The target is an EAL domain-containing protein from Pseudomonadaceae.

Target sequence: MSQGLAGYRVELRRLNLNEILVAVYHAHQSIKLTQRILTNEQASNPFLLNTVVAAMRVEADAVGLFIEIPIAQDCLTA

Starting nanobody, numbered sequentially along the chain like the target: QVQLQESGGGLVQAGDSLRLSCAASGRTFSIYIMGWFRQAPGKEREFVAASARSTYYADSVKGRFTISRNNAKNTVYLQMNSLKPEDTAVYYCVADSSGNTDGIDRAEVYDYWGQGTQVTVSS

This is the structural model for those sequences.
Amino acid sequence: MSQGLAGYRVELRRLNLNEILVAVYHAHQSIKLTQRILTNEQASNPFLLNTVVAAMRVEADAVGLFIEIPIAQDCLTA
Amino acid sequence: QVQLQESGGGLVQAGDSLRLSCAASGRTFSIYIMGWFRQAPGKEREFVAASARSTYYADSVKGRFTISRNNAKNTVYLQMNSLKPEDTAVYYCVADSSGNTDGIDRAEVYDYWGQGTQVTVSS
Repeated sequence: MSQGLAGYRVELRRLNLNEILVAVYHAHQSIKLTQRILTNEQASNPFLLNTVVAAMRVEADAVGLFIEIPIAQDCLTA
Repeated sequence: QVQLQESGGGLVQAGDSLRLSCAASGRTFSIYIMGWFRQAPGKEREFVAASARSTYYADSVKGRFTISRNNAKNTVYLQMNSLKPEDTAVYYCVADSSGNTDGIDRAEVYDYWGQGTQVTVSS
């Protein structure tokens, strides 16, 4: 999982006996870019997991491009 | 980050209507989903409704509650009609920045939560 989502902050949370929440955040900000609820089968099967991770990577990249956070622009005005 | 402030809760009688509002402030440009959960005493939080590209409702409120949204004001509304005593709960506004609606009815998906507003429906 970490290879396919390198550059992002990934959080995993078990929701119940069969489900895991995978949340992908921006590396430096508390902004969630995408998420999935995976079954144990999806999480334990390398081919299923790789497919989900690839989709999450595409989504995280796309959302990250749409997020414009001009953190210092207004604060630097003299 | 994002702050959510609910308003509009109160005490009403069964059959009455009530409208909740929730205004988002802070880094609101990234909010994709806004919605509502509720929690009655001694019970788990329950999904009520969410607004994303489409609207989503719990079966228990479908047909009685309507979610609407003003994106320019980053405000979501919950119009609650035909209220019943079992609708009594603290109603929480929720928001999420993900572009994905997977788990939209799951409380664990939402990063932003308001403080809650009490709705009490007496018989």

All structures and binding effects described here are computed predictions, not laboratory measurements.

## Variant 1: F29L+S30Y+V109I

In the binder's CDR1, Phe29 and Ser30 graze target Ile67. In CDR3, Val109 rests against target Gln35 and hydrogen-bonds through its backbone to Lys32. The variant is a comparable predicted binder, so the starting design remains the incumbent, the best so far. Tyr30 reaches target Ile31 and Ile67, and Ile109 behaves like valine, but Leu29 finds no lasting partner and backbone bonds to Gln35 disappear. Gains and losses may cancel.

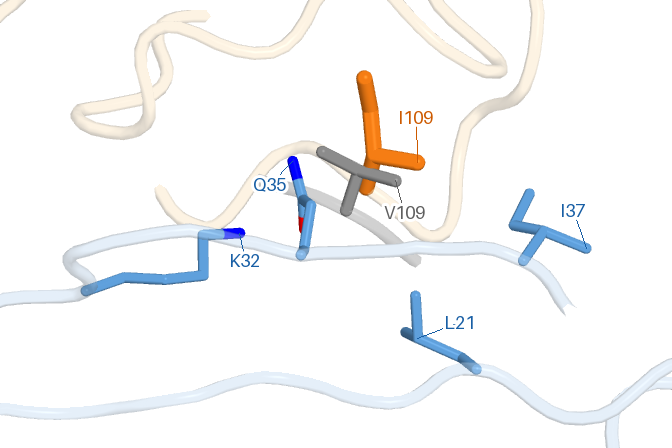
V109I beside target Lys32, Gln35 and Ile37, with the old side chain gray, the new one orange and target residues blue. Here and below, any dashes link polar atoms that lie close in one sampled model; the discussion ignores those that don't recur across predictions.

## Variant 2: N100S+E108D

Both mutations shorten polar CDR3 side chains. Asn100 hydrogen-bonds to target Gln35 and Glu59, while Glu108 lies against target Leu15 and bonds through its backbone to Arg13. Predicted binding is essentially unchanged, and neither mutation is kept. Ser100 bonds to the Gln35 backbone and swaps Glu59 for Arg36, and Asp108 preserves glutamate's contacts, which suggests an even trade.

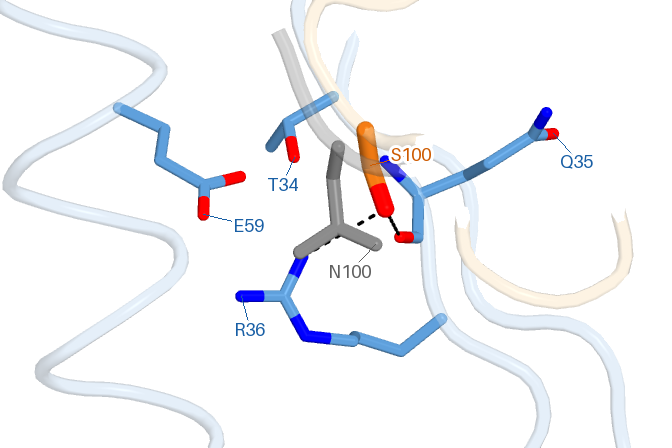
N100S with target Gln35, Arg36 and Glu59.

## Variant 3: N100L+E108I

The same positions, facing target Gln35 and Glu59 and target Arg13 and Leu15, now become hydrophobic. This is a poorer predicted binder, with no reliable placement on the target. Neither new side chain can hydrogen-bond, so these partly polar surroundings may suit them badly.

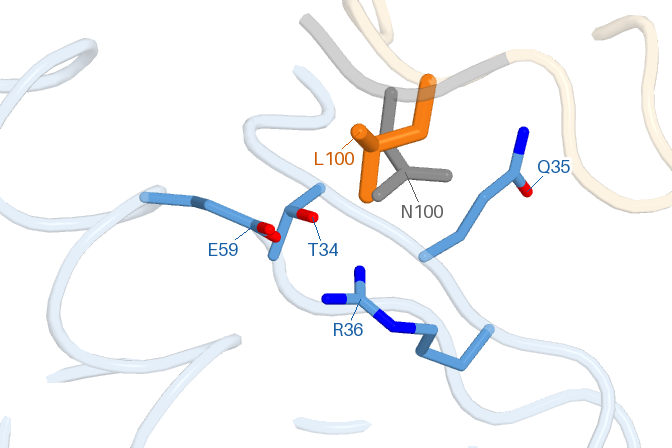
N100L with target Gln35, Arg36 and Glu59.

## Variant 4: S97Q+V109Q+D111Y

In CDR3, Ser97 and Val109 both hydrogen-bond to target Lys32, and Asp111 to target Tyr25. The result is a much poorer predicted binder whose docking is uncertain. Every replacement is larger, so crowding around Lys32 is plausible, though no single mutation can be blamed.

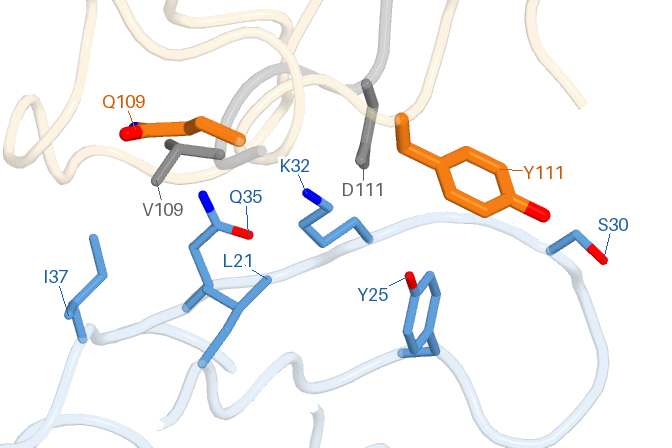
V109Q and D111Y near target Tyr25, Lys32 and Gln35.

## Variant 5: S97T+R106L

Binder Ser97 bonds to the backbone of target Lys32. Arg106, also in CDR3, forms a salt bridge with target Glu19 and leans on Ile37. Together the mutations make a poorer predicted binder, without a dependable modelled complex. Threonine retains a hydroxyl, but leucine cannot pair with Glu19, making it the likelier cause.

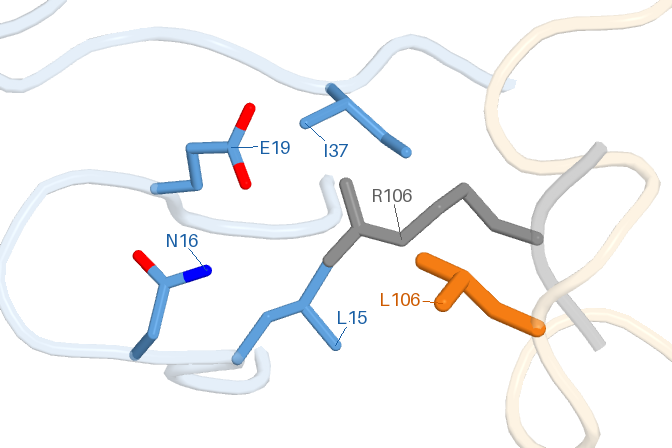
R106L near target Glu19 and Ile37.

## Variant 6: S97T+N100S

This variant combines mutations at Ser97, which bonds to the target's Lys32 backbone, and Asn100, which bonds to target Gln35 and Glu59. It is a better predicted binder and becomes the incumbent. Thr97 keeps its bond, Ser100 engages target Gln35 and Arg36, and binder Ser98 and Gly99 gain bonds to the backbones of target Gln35 and Leu33. CDR3 seems to align more closely with this target strand, although the mutations' separate shares are unknown.

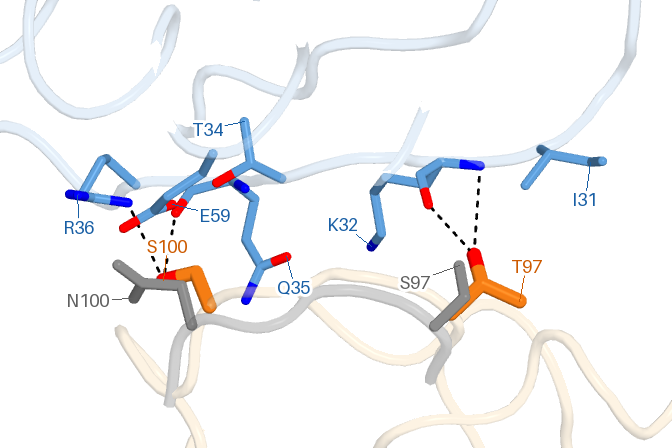
N100S and S97T along target Lys32, Gln35 and Arg36.

## Variant 7: F29W+S98D

Binder Phe29 now brushes target Phe66 and Gln73. Ser98 sits against target Lys32 and Thr34 and hydrogen-bonds to Gln35. The variant is a far poorer predicted binder. Yet Trp29 reaches target Ile31, Ile67 and Gln73, and Asp98 lies along Lys32 through Gln35, while Ser100 loses a backbone bond. The contacts do not readily explain the drop, though confining a charge against the strand could be costly.

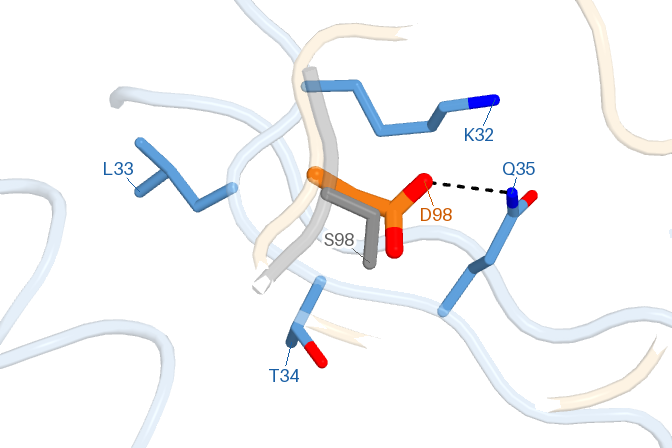
S98D beside target Lys32, Leu33, Thr34 and Gln35.

## Variant 8: F29S+R106P

Binder Phe29 has only light contact with target Phe66 and Gln73, whereas Arg106 holds target Glu19 and Ile37. Replacing both gives a much poorer predicted binder that cannot be docked with confidence. Proline removes the positive charge and restricts the backbone, either of which could unsettle CDR3.

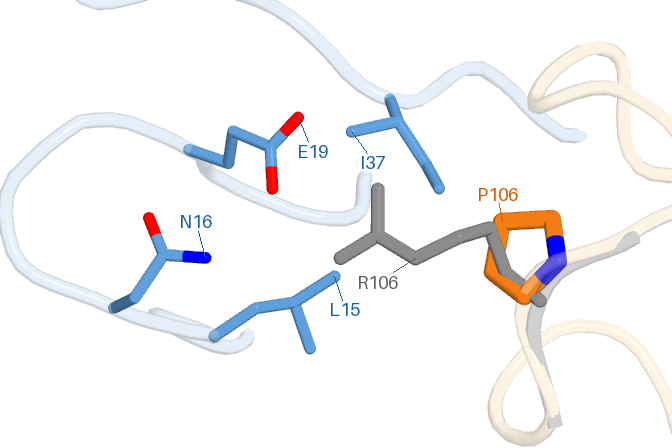
R106P, with the variant laid onto the earlier design's pose, near target Glu19 and Ile37.

## Variant 9: D102K+R106Y

Asp102 in CDR3 touches target Arg36 and hydrogen-bonds to Gln35 and the Ile37 backbone, while Arg106 pairs with target Glu19. This too is a far poorer predicted binder. Lys102 only skims Ile37, Tyr106 turns to target Leu15 and Asn16, and binder residues 98 to 100 lose bonds to the strand. Losing the salt bridge while placing a positive charge near Arg36 probably loosens the loop.

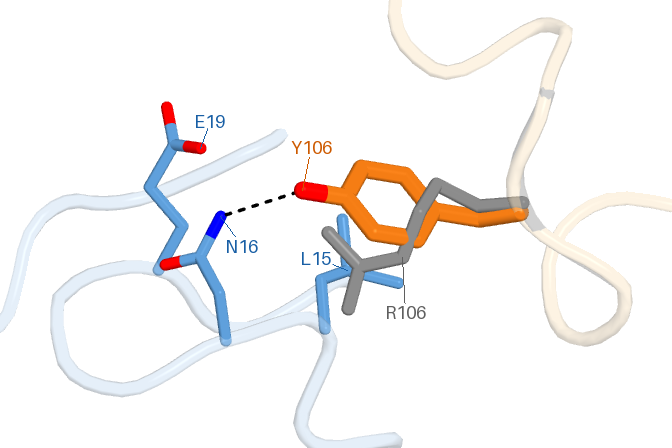
R106Y, with the old binder laid onto the new pose, beside target Leu15, Asn16 and Glu19.

## Variant 10: R106L+Y112F

Binder Arg106 contacts target Glu19 and Ile37, and Tyr112, at the end of CDR3, just reaches target Ser30. A much poorer predicted binder results, with no trustworthy binding orientation. Tyr112 gives up only a hydroxyl at a marginal contact, so suspicion again falls on the missing arginine.

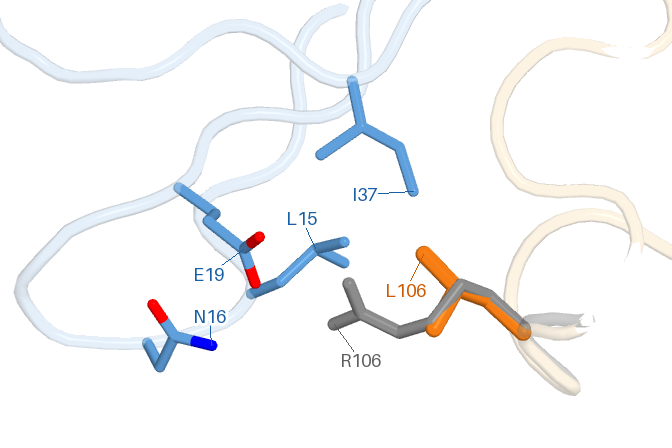
R106L, with the variant laid onto the earlier design's pose, near target Glu19 and Ile37.

## Variant 11: F29L+R106K+D111E

These mutations preserve each residue's charge. Binder Phe29 grazes target Phe66 and Gln73, while Arg106 and Asp111 form salt bridges with target Glu19 and Lys32, respectively. The variant is a poorer predicted binder. Lys106 keeps arginine's contacts, but Leu29 disengages, and Glu111 lies against Tyr25 and Lys32 with a hydrogen bond to Tyr25 and no salt bridge. Side-chain length and shape may matter alongside charge.

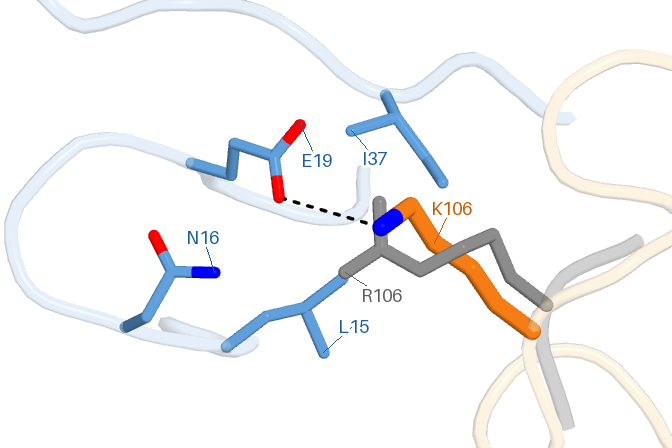
R106K with target Glu19 and Ile37.

## Variant 12: S98A+G99V

Binder Ser98 touches target Lys32 and Thr34 and bonds to Gln35, while Gly99 makes a backbone-to-backbone bond with target Leu33. The pair yields a better predicted binder, which takes over as incumbent. Ala98 keeps the packing but gives up serine's hydrogen bonds. Val99 retains the Leu33 bond and reaches target Glu59 and Val63. Added nonpolar contact, and perhaps a stiffer loop without glycine, could account for the gain.

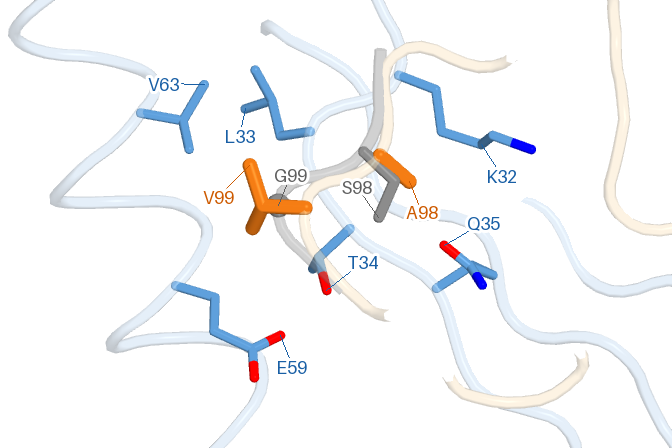
S98A and G99V with target Lys32, Leu33, Thr34, Glu59 and Val63.

## Variant 13: T28N+T97V

Thr28 in CDR1 has no persistent target contact, and binder Thr97 bonds to the target's Lys32 backbone. The outcome is a much poorer predicted binder. Asn28 hardly reaches target Phe66. Val97 nestles against target Lys32 and Leu33 without the hydrogen bond, and Ala98 loses its packing. Since valine resembles threonine in shape, the missing hydroxyl is a likely cause.

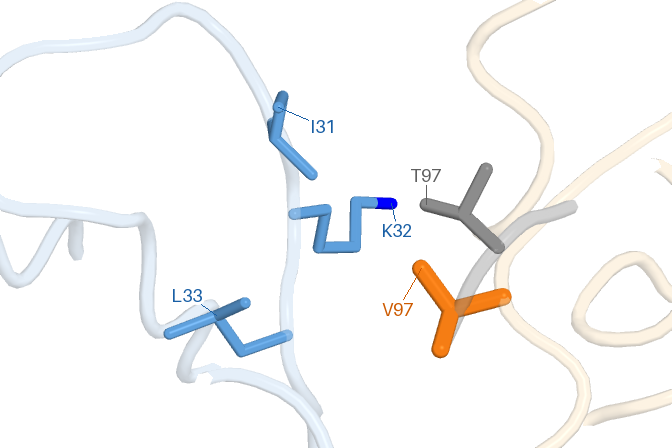
T97V beside target Ile31, Lys32 and Leu33.

## Variant 14: A98D+D102W+V109I

Binder Ala98 lies against target Lys32 and Thr34, Asp102 engages Gln35 through Ile37, and Val109 meets Lys32 and Gln35. This combination is a far poorer predicted binder. Ile109 adds contacts, but Asp98 touches only Gln35, Trp102 only Arg36, and Val99 loses its bond to target Leu33. Because V109I appeared in a neutral variant, the other mutations are likelier to disturb the fit.

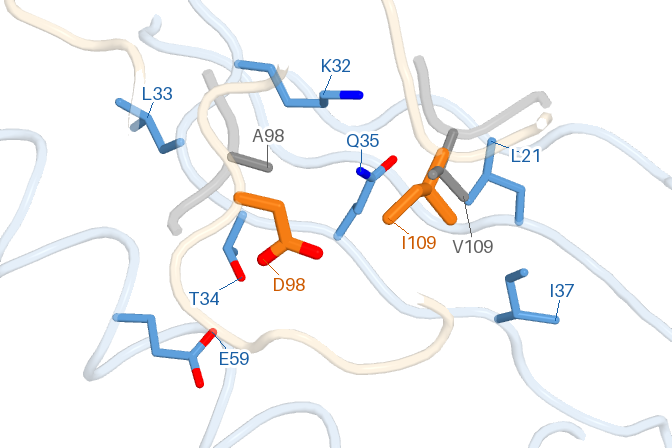
V109I and A98D near target Lys32, Thr34, Gln35 and Ile37.

## Variant 15: E108Y+Y112R

Binder Glu108 contacts target Arg13 and Leu15, and Tyr112 lightly touches target Ser30. With both replaced, the design is a much poorer predicted binder and has no well-defined position on the target. Removing an acid near Arg13 and adding a base near the Lys32 region may spoil the charge match.

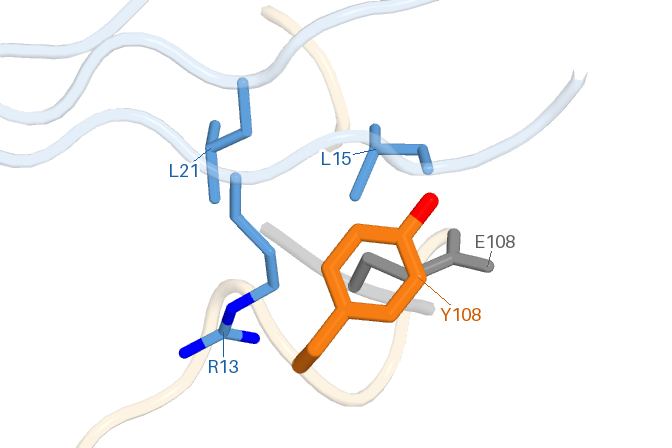
E108Y near target Arg13, Leu15 and Leu21.

## Variant 16: T28Q+T97Y

Binder Thr28 has no regular partner, while Thr97 bonds to the backbone of target Lys32. The variant is a poorer predicted binder. Gln28 brushes target Gln73, and Tyr97 rests on target Ile31 but loses the Lys32 bond. Tyrosine's hydroxyl probably sits too far out to replace threonine's.

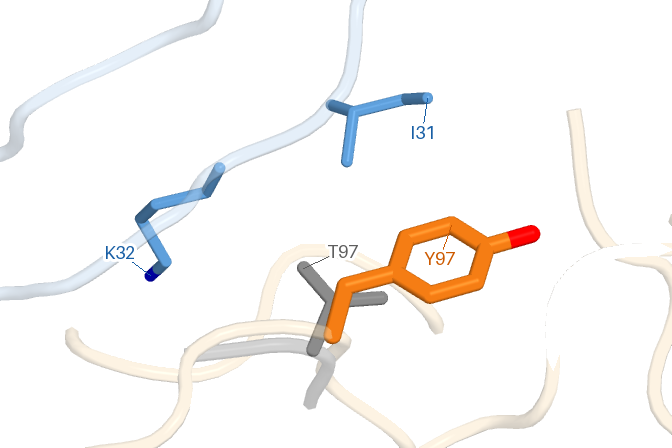
T97Y beside target Ile31 and Lys32.

## Variant 17: I33V+T97S+G103L

Ile33 in CDR1 makes no lasting target contact. In CDR3, Thr97 bonds to target Lys32 and Gly103 skims target Ile37. This is a better predicted binder and the new incumbent. Val33 stays out of contact, Ser97 keeps the bond and meets target Ile31, and Leu103 settles against Ile37. The binder shifts, so that Asp96 gains contacts with target Lys32 and Gln35 while Val99 leaves Leu33, Glu59 and Val63. Covering hydrophobic Ile37 plausibly helps, but the shift prevents crediting one mutation.

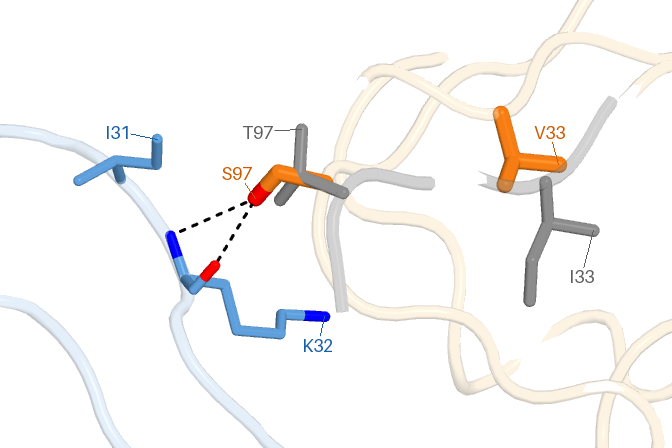
T97S and I33V, shown with target Ile31 and Lys32.

## Variant 18: Y32T+R106Y

Tyr32 in CDR1 grazes target Ser30, and binder Arg106 still holds target Glu19 and Ile37. The variant is a far poorer predicted binder and is set aside. Thr32 loses contact, and Tyr106 keeps Ile37 but not Glu19. The binder shifts, pulling Ser97 off target Ile31 and Val109 off Ile37. Hydrophobic contact apparently cannot stand in for the salt bridge.

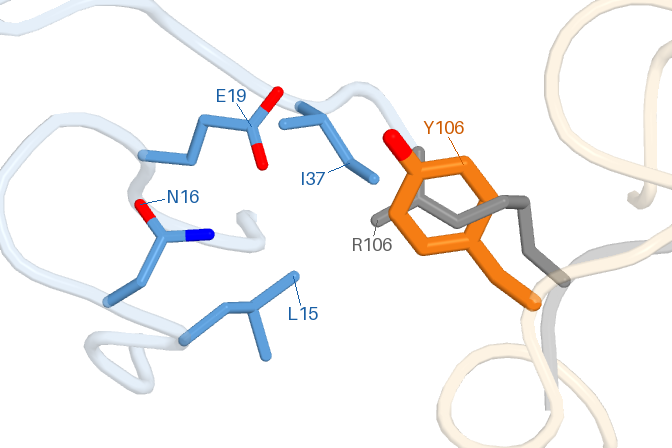
R106Y near target Glu19 and Ile37.

## The resulting design

Variant 17 is the best overall, a far better predicted binder than the start, with a confidently modelled interface. It carries I33V+S98A+G99V+N100S+G103L, and position 97 is back to serine.

Final sequence: QVQLQESGGGLVQAGDSLRLSCAASGRTFSIYVMGWFRQAPGKEREFVAASARSTYYADSVKGRFTISRNNAKNTVYLQMNSLKPEDTAVYYCVADSAVSTDLIDRAEVYDYWGQGTQVTVSS

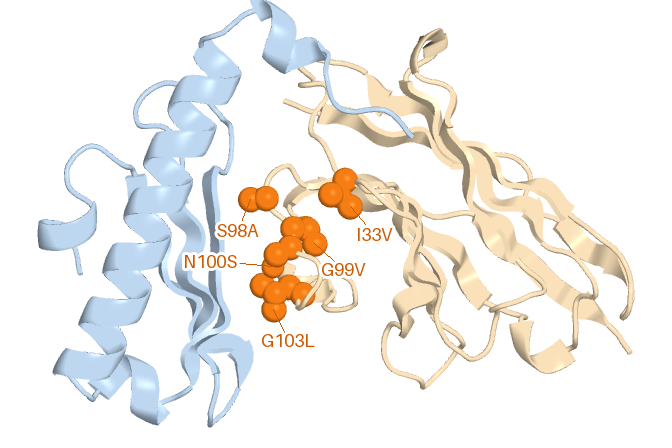
The whole final complex, with the target pale blue, the binder pale orange and side chains that differ from the start as orange spheres.

## What this target wants

The predictions favor a CDR3 that follows the target from Ile31 to Ile37, secured by backbone hydrogen bonds and flanked by salt bridges. Binder Arg106 pairs with target Glu19, and Asp96 and Asp111 pair with target Lys32. Every variant replacing Arg106 is a poorer predicted binder, even with lysine, although each also carries other mutations.

Along the strand, the models prefer a small hydroxyl side chain, serine or threonine, at binder position 97 and a small uncharged one at 98 and 100. Hydrophobic Leu103 and Val109 cover target Ile37, and an acidic residue at 108 suits target Arg13 and Leu15. Val99 arrives with an improvement but later loses its contacts, so its role is uncertain. In CDR1, Phe29 meets target Ile31 and Gln73, and the binder's own Ile31 meets target Phe66 and Leu76.

The predictions disfavor bulk or loss of the hydroxyl at binder position 97, aspartate at 98, large replacements for Asp102, and hydrophobic or aromatic residues at 106 and 108. Because mutations are always tested together, these preferences are inferences from recurring patterns.